Designing a minibinder against a ferritin/DPS domain protein

A protein surface that mixes charged and nonpolar groups poses a chemical dilemma: a binder gains by covering the nonpolar parts, but pays for every polar group it strips of water and leaves without a partner. The site considered here, on a ferritin/DPS domain-containing protein from Eubacteriales, is such a surface, with acidic, amide, aliphatic and aromatic side chains spread over helices and loops. All structures and outcomes below came from a structural model and remain predictions, plausible but untested by experiment.

Target sequence: MNRIQYSILANPDSFPVIHSNWYPPVAVAKKNLQYAEILTPDLASAASEMTTVHQYLYQSWTLSNDYRTIRRVIQRIAVVEQHHFTIIGQLIALLGGRPECRSLEPGSYWCGNMVDYDCDLRTLLSKNAESEQFAAQAYAAQAKEINDPHVSKMLARLSLDEKLHHKIFSDFLSQIPEQPIC

Starting binder, 70 residues: NSSHEELIEKATQRASELAIAMVKAKSGGKEDATVTLEIDISSSESKTTITVKAKYKKTGIINVEIEIPN

Modelled complex:
């Protein structure tokens, strides 16, 4: 029953924001446009790496110095999400797709209003935790359905980072006093 | 005015896109005009579960399940 909690009082550089397993090589077994299509919403849909990168950067720019540990950890996580964004774009291209900043719906290109700009600390931590849990589940589901072993291994590995980020945000949220609603 | 309801809506849309993409991949890239979606959203005390079943013809079935804490 021993559990490690990510403390808002700790040195923000003293704990990992990347899972300890190495990333596998960015590779594909062969081109597959259907697999490229599966990955396309991961790149730049509303619930995507592009949205997450910009959301976390915005939070890292705007959080008060009173929350410097949380702000710094969010900044470090944003760098991980930028790496995820790069990997997904590379995989789409290797699979023969076009890694455009869009969802699958025609005309559904990414725009800045997809980012959540909430600045209330409890709200942003809760939303970040929920989004990370969704991302972890989505990557795990994709890994099970894709038969390309390189793509599948990479997606499973990305899921591990998202699970870690979910835990970090959940632990932070548990340490922030509740505020009156509305 | 509920941010949780917006998260559920976004998650449902993303789960639907995922299910369609995966059933197409499993079935060899057929048009989505022949994909049927069944969406179930159920809530318990602790979580909301979004289940999307995508069916393509008789042989292509994908079930995507997403859980969101309440």
């Amino acid at each position: 029953m021993n559990r490690i909690q990510y403390s808002i009082l700790a040195n923000p550089d003293s704990f990992p924001v990347i899972h300890s397993n190495w990333y596998p090589p960015v590779a594909v077994a062969k081109k597959n446009l259907q697999y490229a299509e599966i990955l396309t919403p991961d790149l730049a849909s509303a619930a995507s790496e592009m949205t997450t990168v910009h959301q976390y950067l915005y939070q890292s720019w705007t959080l008060s110095n009173d929350y410097r540990t949380i702000r710094r950890v969010i900044q470090r996580i944003a760098v991980v999400e930028q790496h995820h964004f790069t990997i997904i774009g590379q995989l789409i291209a290797l699979l023969g797709g076009r890694p455009e900043c869009r969802s699958l719906e025609p005309g559904s290109y990414w725009c800045g209003n997809m980012v959540d700009y909430d600045c209330d600390l409890r709200t942003l931590l809760s939303k970040n935790a929920e989004s990370e849990q969704f991302a972890a589940q989505a990557y795990a589901a994709q890994a099970k359905e894709i038969n390309d072993p390189h793509v599948s291994k990479m997606l499973a590995r990305l899921s591990l980072d998202e699970k870690l980020h979910h835990k970090i945000f959940s632990d932070f949220l548990s340490q922030i006093p509740e505020q009156p609603i509305c | 005015n509920s941010s949780h309801e917006e998260l559920i809506e976004k998650a449902t849309q993303r789960a639907s896109e995922l299910a369609i993409a995966m059933v197409k991949a499993k079935s060899g890239g057929k048009e989505d005009a022949t994909v049927t979606l069944e969406i179930d959203i159920s809530s318990s005390e602790s979580k909301t579960t979004i289940t999307v079943k995508a069916k393509y013809k008789k042989t292509g079935i994908i079930n995507v399940e997403i859980e969101i804490p309440n």

Each variant was made from the working design, meaning the best one found up to that point, and was compared with it. Mutations always refer to the binder.

The first variant, L18I+K26R, altered two residues in the binder's first helix. Neither Leu18 nor Lys26 had contacts that could be assigned, because the model could not place the starting binder reliably. Predicted affinity rose sharply, and the variant became the working design. Ile18 lay against the target's Pro41, Ala138 and Gln142, while Arg26 formed a salt bridge with the target's Glu145. A nonpolar contact and a charge pair could each help to settle the binder, but their separate contributions were unknown.

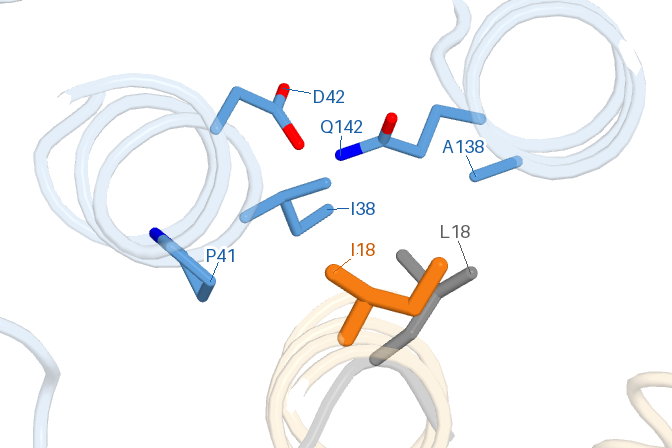
L18I beside target Ile38, Pro41, Asp42, Ala138 and Gln142, with the old side chain in gray, the new one in orange and target residues in blue. Each close-up shows one of several predicted models, with close polar atoms joined by dashes; the text counts only contacts that most of the models share.

L7A shortened a leucine near the start of that helix, which had rested on the target's Glu130 and Ser131. The variant was a much poorer predicted binder and was discarded. Ala7 only grazed Glu130, and the binder's Lys10, Arg14 and Glu17 each lost a contact, although its Ala25 gained one. A methyl group was probably too short to support this end of the helix.

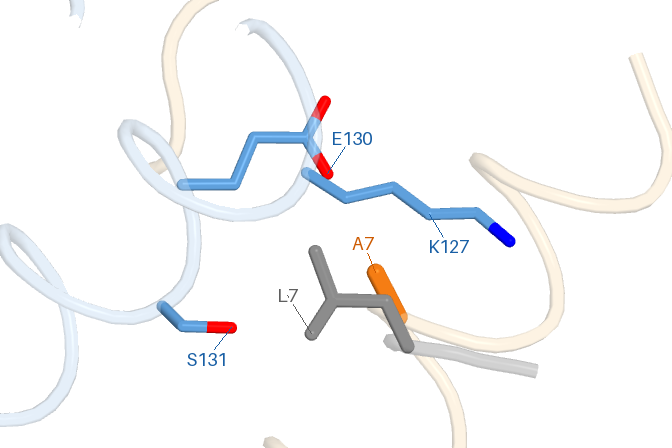
L7A with target Lys127, Glu130 and Ser131.

I39V+E65V changed two of the binder's strands. Ile39, in the first, had no lasting contact with the target, and Glu65, in the third, only brushed the target's Gln137. Predicted affinity rose, and both mutations were kept. The valines touched the target no more than their predecessors had, so contacts did not explain the gain. Valine suits β-strands, and removing a carboxylate might help near an acidic surface, but neither mutation was tested alone.

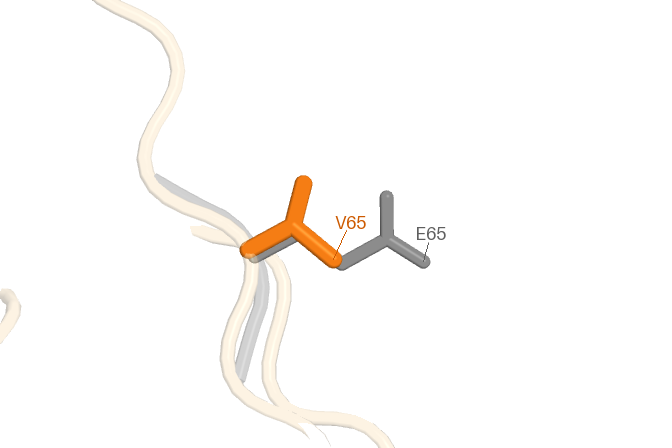
E65V, with no target residue near enough to be drawn.

In A25E+I41L, the helix residue Ala25 had been lying against the target's Gln34 and Tyr35, whereas Ile41, in the first strand, had no persistent target contact. Predicted affinity fell steeply, and the pair was rejected. The binder no longer had a dependable modelled position. A large, charged side chain at a close contact was the likelier cause, though this variant could not separate the two mutations.

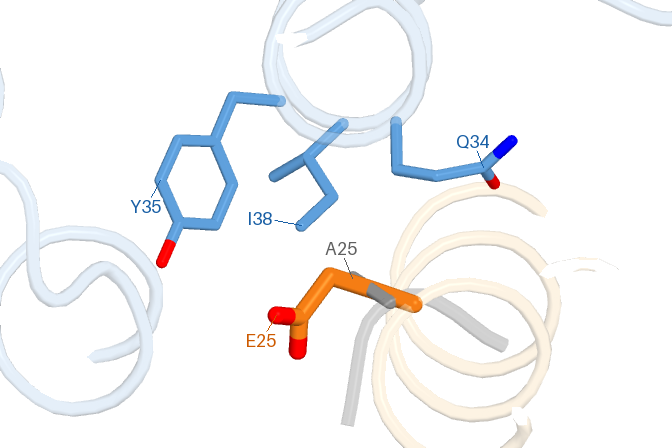
A25E with target Gln34, Tyr35 and Ile38.

L7H+P69Y replaced Leu7, which touched the target's Glu130 and Ser131, and the third-strand residue Pro69, which touched its Gln133. Predicted affinity was essentially unchanged, and the working design stood. His7 contacted the target's Lys127, Glu130 and Ser131 and hydrogen-bonded to the latter two, while Tyr69 made a backbone hydrogen bond to Gln133. However, the binder's Ser3, His4 and Lys10 each lost an interaction, so gains and losses may have cancelled. Taken with L7A, this suggested that position 7 needed some bulk but could be polar.

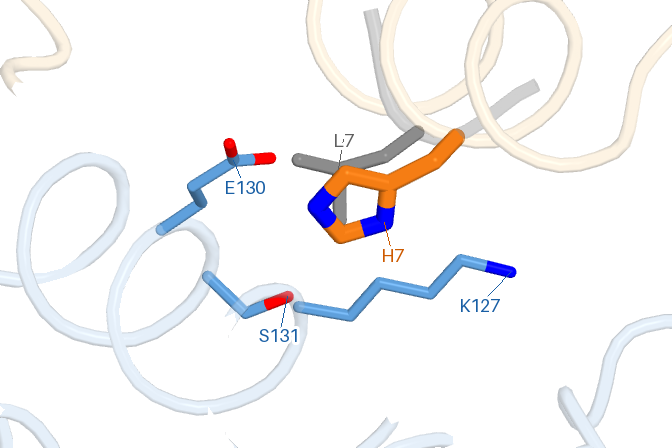
L7H with target Lys127, Glu130 and Ser131.

E17L removed a mid-helix glutamate that lay against the target's Pro41 and Leu104 and hydrogen-bonded to Ser103 and the backbone of Leu104. This was a poorer predicted binder, and Glu17 was retained. Leu17 touched the target's Pro41 and Glu105, but its side chain could form no hydrogen bonds. Those bonds to the target loop were apparently worth more than added hydrophobicity.

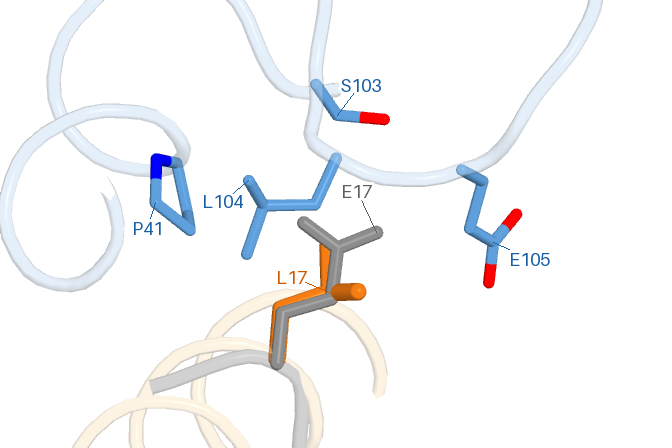
E17L with target Pro41, Ser103, Leu104 and Glu105.

A25E was then made alone, again replacing the alanine that met the target's Gln34 and Tyr35. The fall in predicted affinity was large, and the mutation was dropped. Once more the model found no reliable placement for the binder. Glu25 was therefore sufficient to disrupt this design without I41L, perhaps because its carboxylate was hard to accommodate so close to the target.

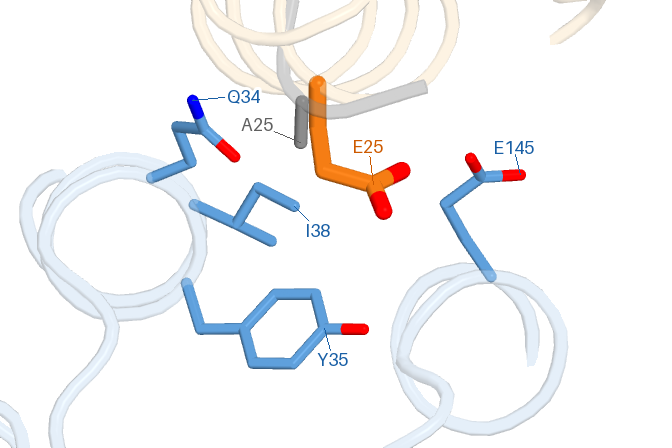
A25E with target Gln34, Tyr35, Ile38 and Glu145.

K10A trimmed a helix lysine that contacted the target's Ala46 and Ala47 and hydrogen-bonded to the backbone of Met114. Predicted affinity stayed about level, and the mutation was not adopted. Ala10 still touched both alanines, and the binder's Ser3 traded its contact with the target's Lys127 for a hydrogen bond to Asp116. The lysine's bond seemed dispensable, as hydrogen bonds in competition with water often are.

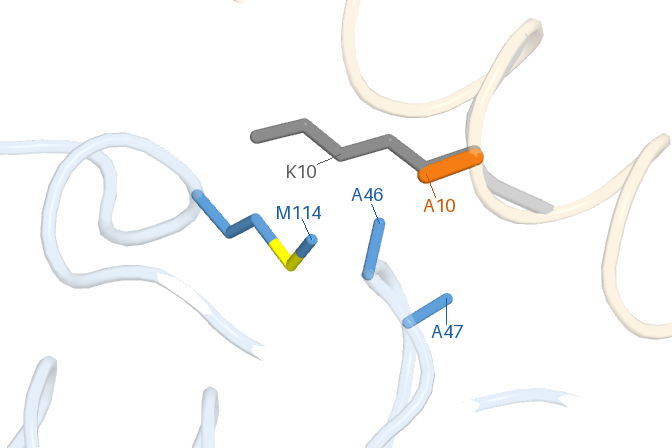
K10A with target Ala46, Ala47 and Met114.

A11F enlarged the neighboring alanine, whose only partner had been the target's Phe134. The variant was a better predicted binder and became the working design. Phe11 reached the target's Ala47, Glu130 and Ser131 as well as Phe134. Nearby contacts shifted, with the binder's Leu7 exchanging Ser131 for Lys127 and its Ser3 and Lys10 each losing a contact. The ring probably filled space that alanine had left open, burying nonpolar surface beside another aromatic residue.

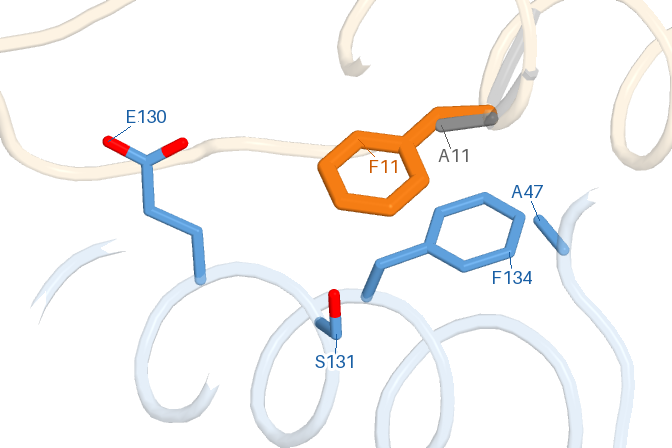
A11F with target Ala47, Glu130, Ser131 and Phe134.

A25E was next introduced into the Phe11 design, in which Ala25 touched only the target's Tyr35. Predicted affinity fell, and alanine was kept. This time the binder held a defined position, with Glu25 against the target's Gln34, Tyr35 and Ile38. Phe11 may have anchored the helix well enough to soften the damage, but the extra contacts presumably did not repay the cost of partly burying a charge.

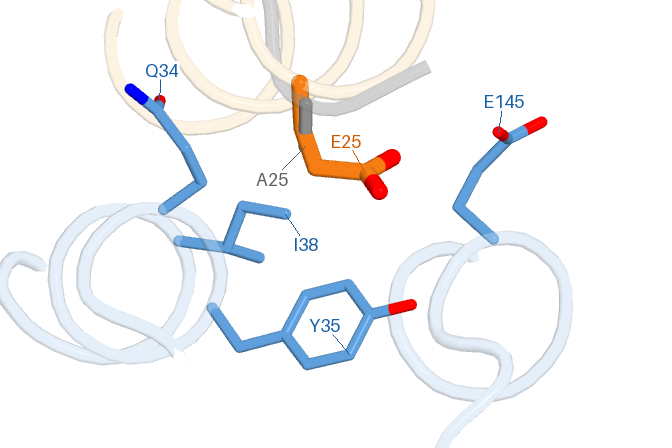
A25E in the Phe11 design, with target Gln34, Tyr35, Ile38 and Glu145.

F11Q put an amide in place of the ring that spanned the target's Ala47, Glu130, Ser131 and Phe134. The result was a far poorer predicted binder, and it was set aside. Gln11 hydrogen-bonded to Ser131 and still touched Phe134, but lost the other two partners. The binder's Arg14 also moved from the target's Pro41 to Ala47. One hydrogen bond was apparently no substitute for a broad nonpolar contact.

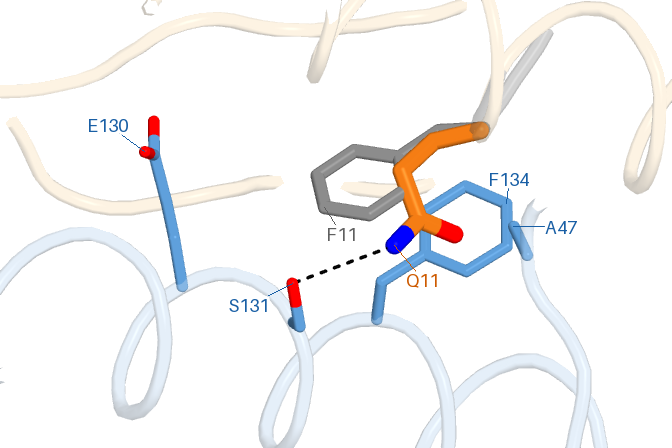
F11Q with target Ala47, Glu130, Ser131 and Phe134.

H4R changed a histidine at the beginning of the helix that had hydrogen-bonded to the target's Glu130. Predicted affinity rose, and Arg4 was carried forward. It lay along Glu130 and formed a salt bridge with it, while the binder's Ile68 gained a contact with the target's Gln133. Histidine is mostly uncharged at neutral pH, so the longer, reliably positive arginine was probably a better match for the carboxylate.

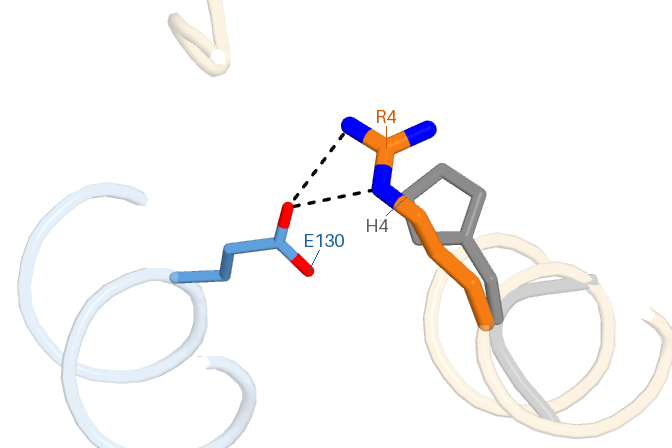
H4R with target Glu130.

A25E+I41L was then made in the Arg4 design, where Ala25 rested on the target's Tyr35 and Ile41 still had no regular target partner. Predicted affinity declined, and neither mutation was retained. Leu41 stayed clear of the interface. Glu25 contacted the target's Gln34, Tyr35 and Ile38 and came close to the like charge of Glu145, while the binder's Ile18 lost the target's Ala138. Repulsion may thus have added to the cost of burial, consistent with the predicted loss in every variant carrying Glu25.

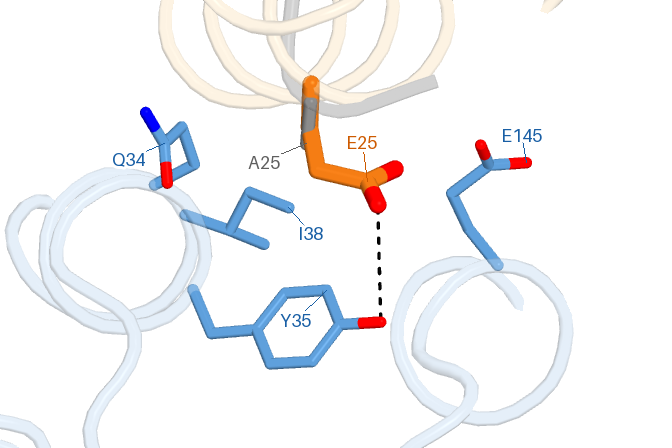
A25E in the Arg4 design, with target Gln34, Tyr35, Ile38 and Glu145.

F11N substituted a short amide for Phe11, which still contacted the target's Ala47, Glu130, Ser131 and Phe134. The variant was a poorer predicted binder, so Phe11 stayed. Asn11 touched only Phe134. The binder's Leu7 gained contacts with Glu130 and Phe134, perhaps offering partial compensation, but its Arg14 and Ile18 lost contacts. Alanine, glutamine and asparagine had all fallen short of phenylalanine here, suggesting that both size and nonpolar character mattered.

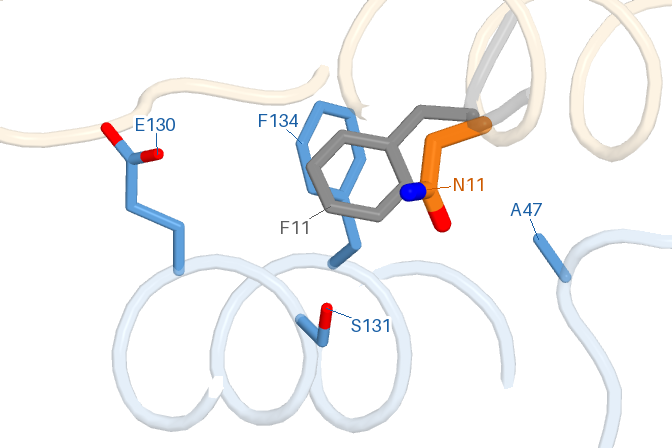
F11N with target Ala47, Glu130, Ser131 and Phe134.

D40K reversed the charge of a first-strand residue that had no sustained contact with the target. Predicted affinity hardly moved, and the working design was left as it was. Lys40 also stayed off the interface, which probably explained the indifference. Elsewhere, the binder's Lys24 gained a salt bridge to the target's Glu37 and a backbone hydrogen bond to Gln34, while its Pro69 lost the target's Gln133.

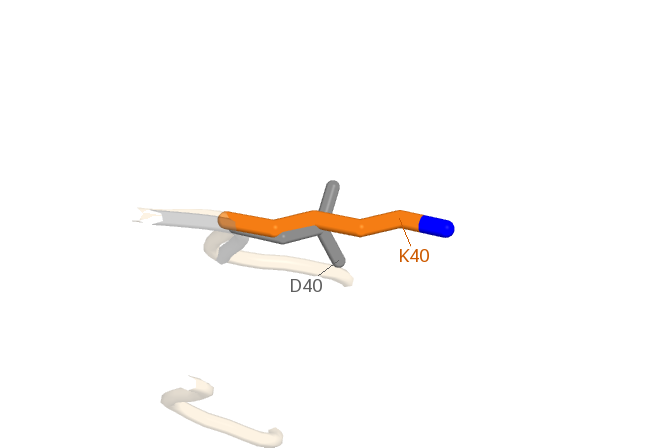
D40K, with no target residue within drawing range.

The best design overall therefore carried H4R+A11F+L18I+K26R+I39V+E65V. It was a far better predicted binder than the starting sequence, and its interface was modelled with confidence.

Final binder: NSSREELIEKFTQRASEIAIAMVKARSGGKEDATVTLEVDISSSESKTTITVKAKYKKTGIINVVIEIPN

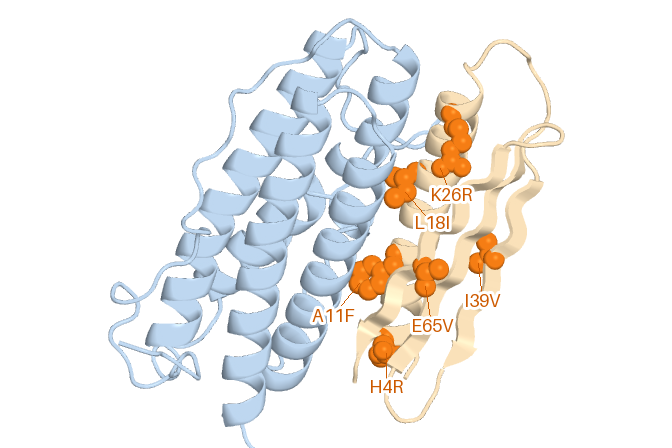
The final complex, with the target in pale blue, the binder in pale orange and side chains that differ from the start as orange spheres.

For this target, the predictions favored a helix with a nonpolar center and positive charges at its ends. The center called for a large aromatic residue at binder position 11, against the target's Phe134, and Ile18 covered the target's Pro41 and Ala138. At the ends, the binder's Arg4 and Arg26 paired with the target's Glu130 and Glu145, although Ile18 and Arg26 were only ever tested together. Position 7 favored a side chain larger than alanine, and position 17 a hydrogen-bonding partner for the target's Ser103 and Leu104.

Other modelled contacts were never tested by mutation. These included the salt bridge from the binder's Arg14 to the target's Asp42, the binder's Ala21 and Met22 on the target's Ile38, and the third-strand isoleucines 62, 66 and 68 along the target helix running from Glu130 to Glu145. Binder positions 10 and 40 tolerated the changes tried. The predictions argued against shrinking residue 7 to alanine, placing an amide at 11, exchanging Glu17 for leucine, or replacing the small Ala25 with glutamate beside the target's Tyr35 and Glu145.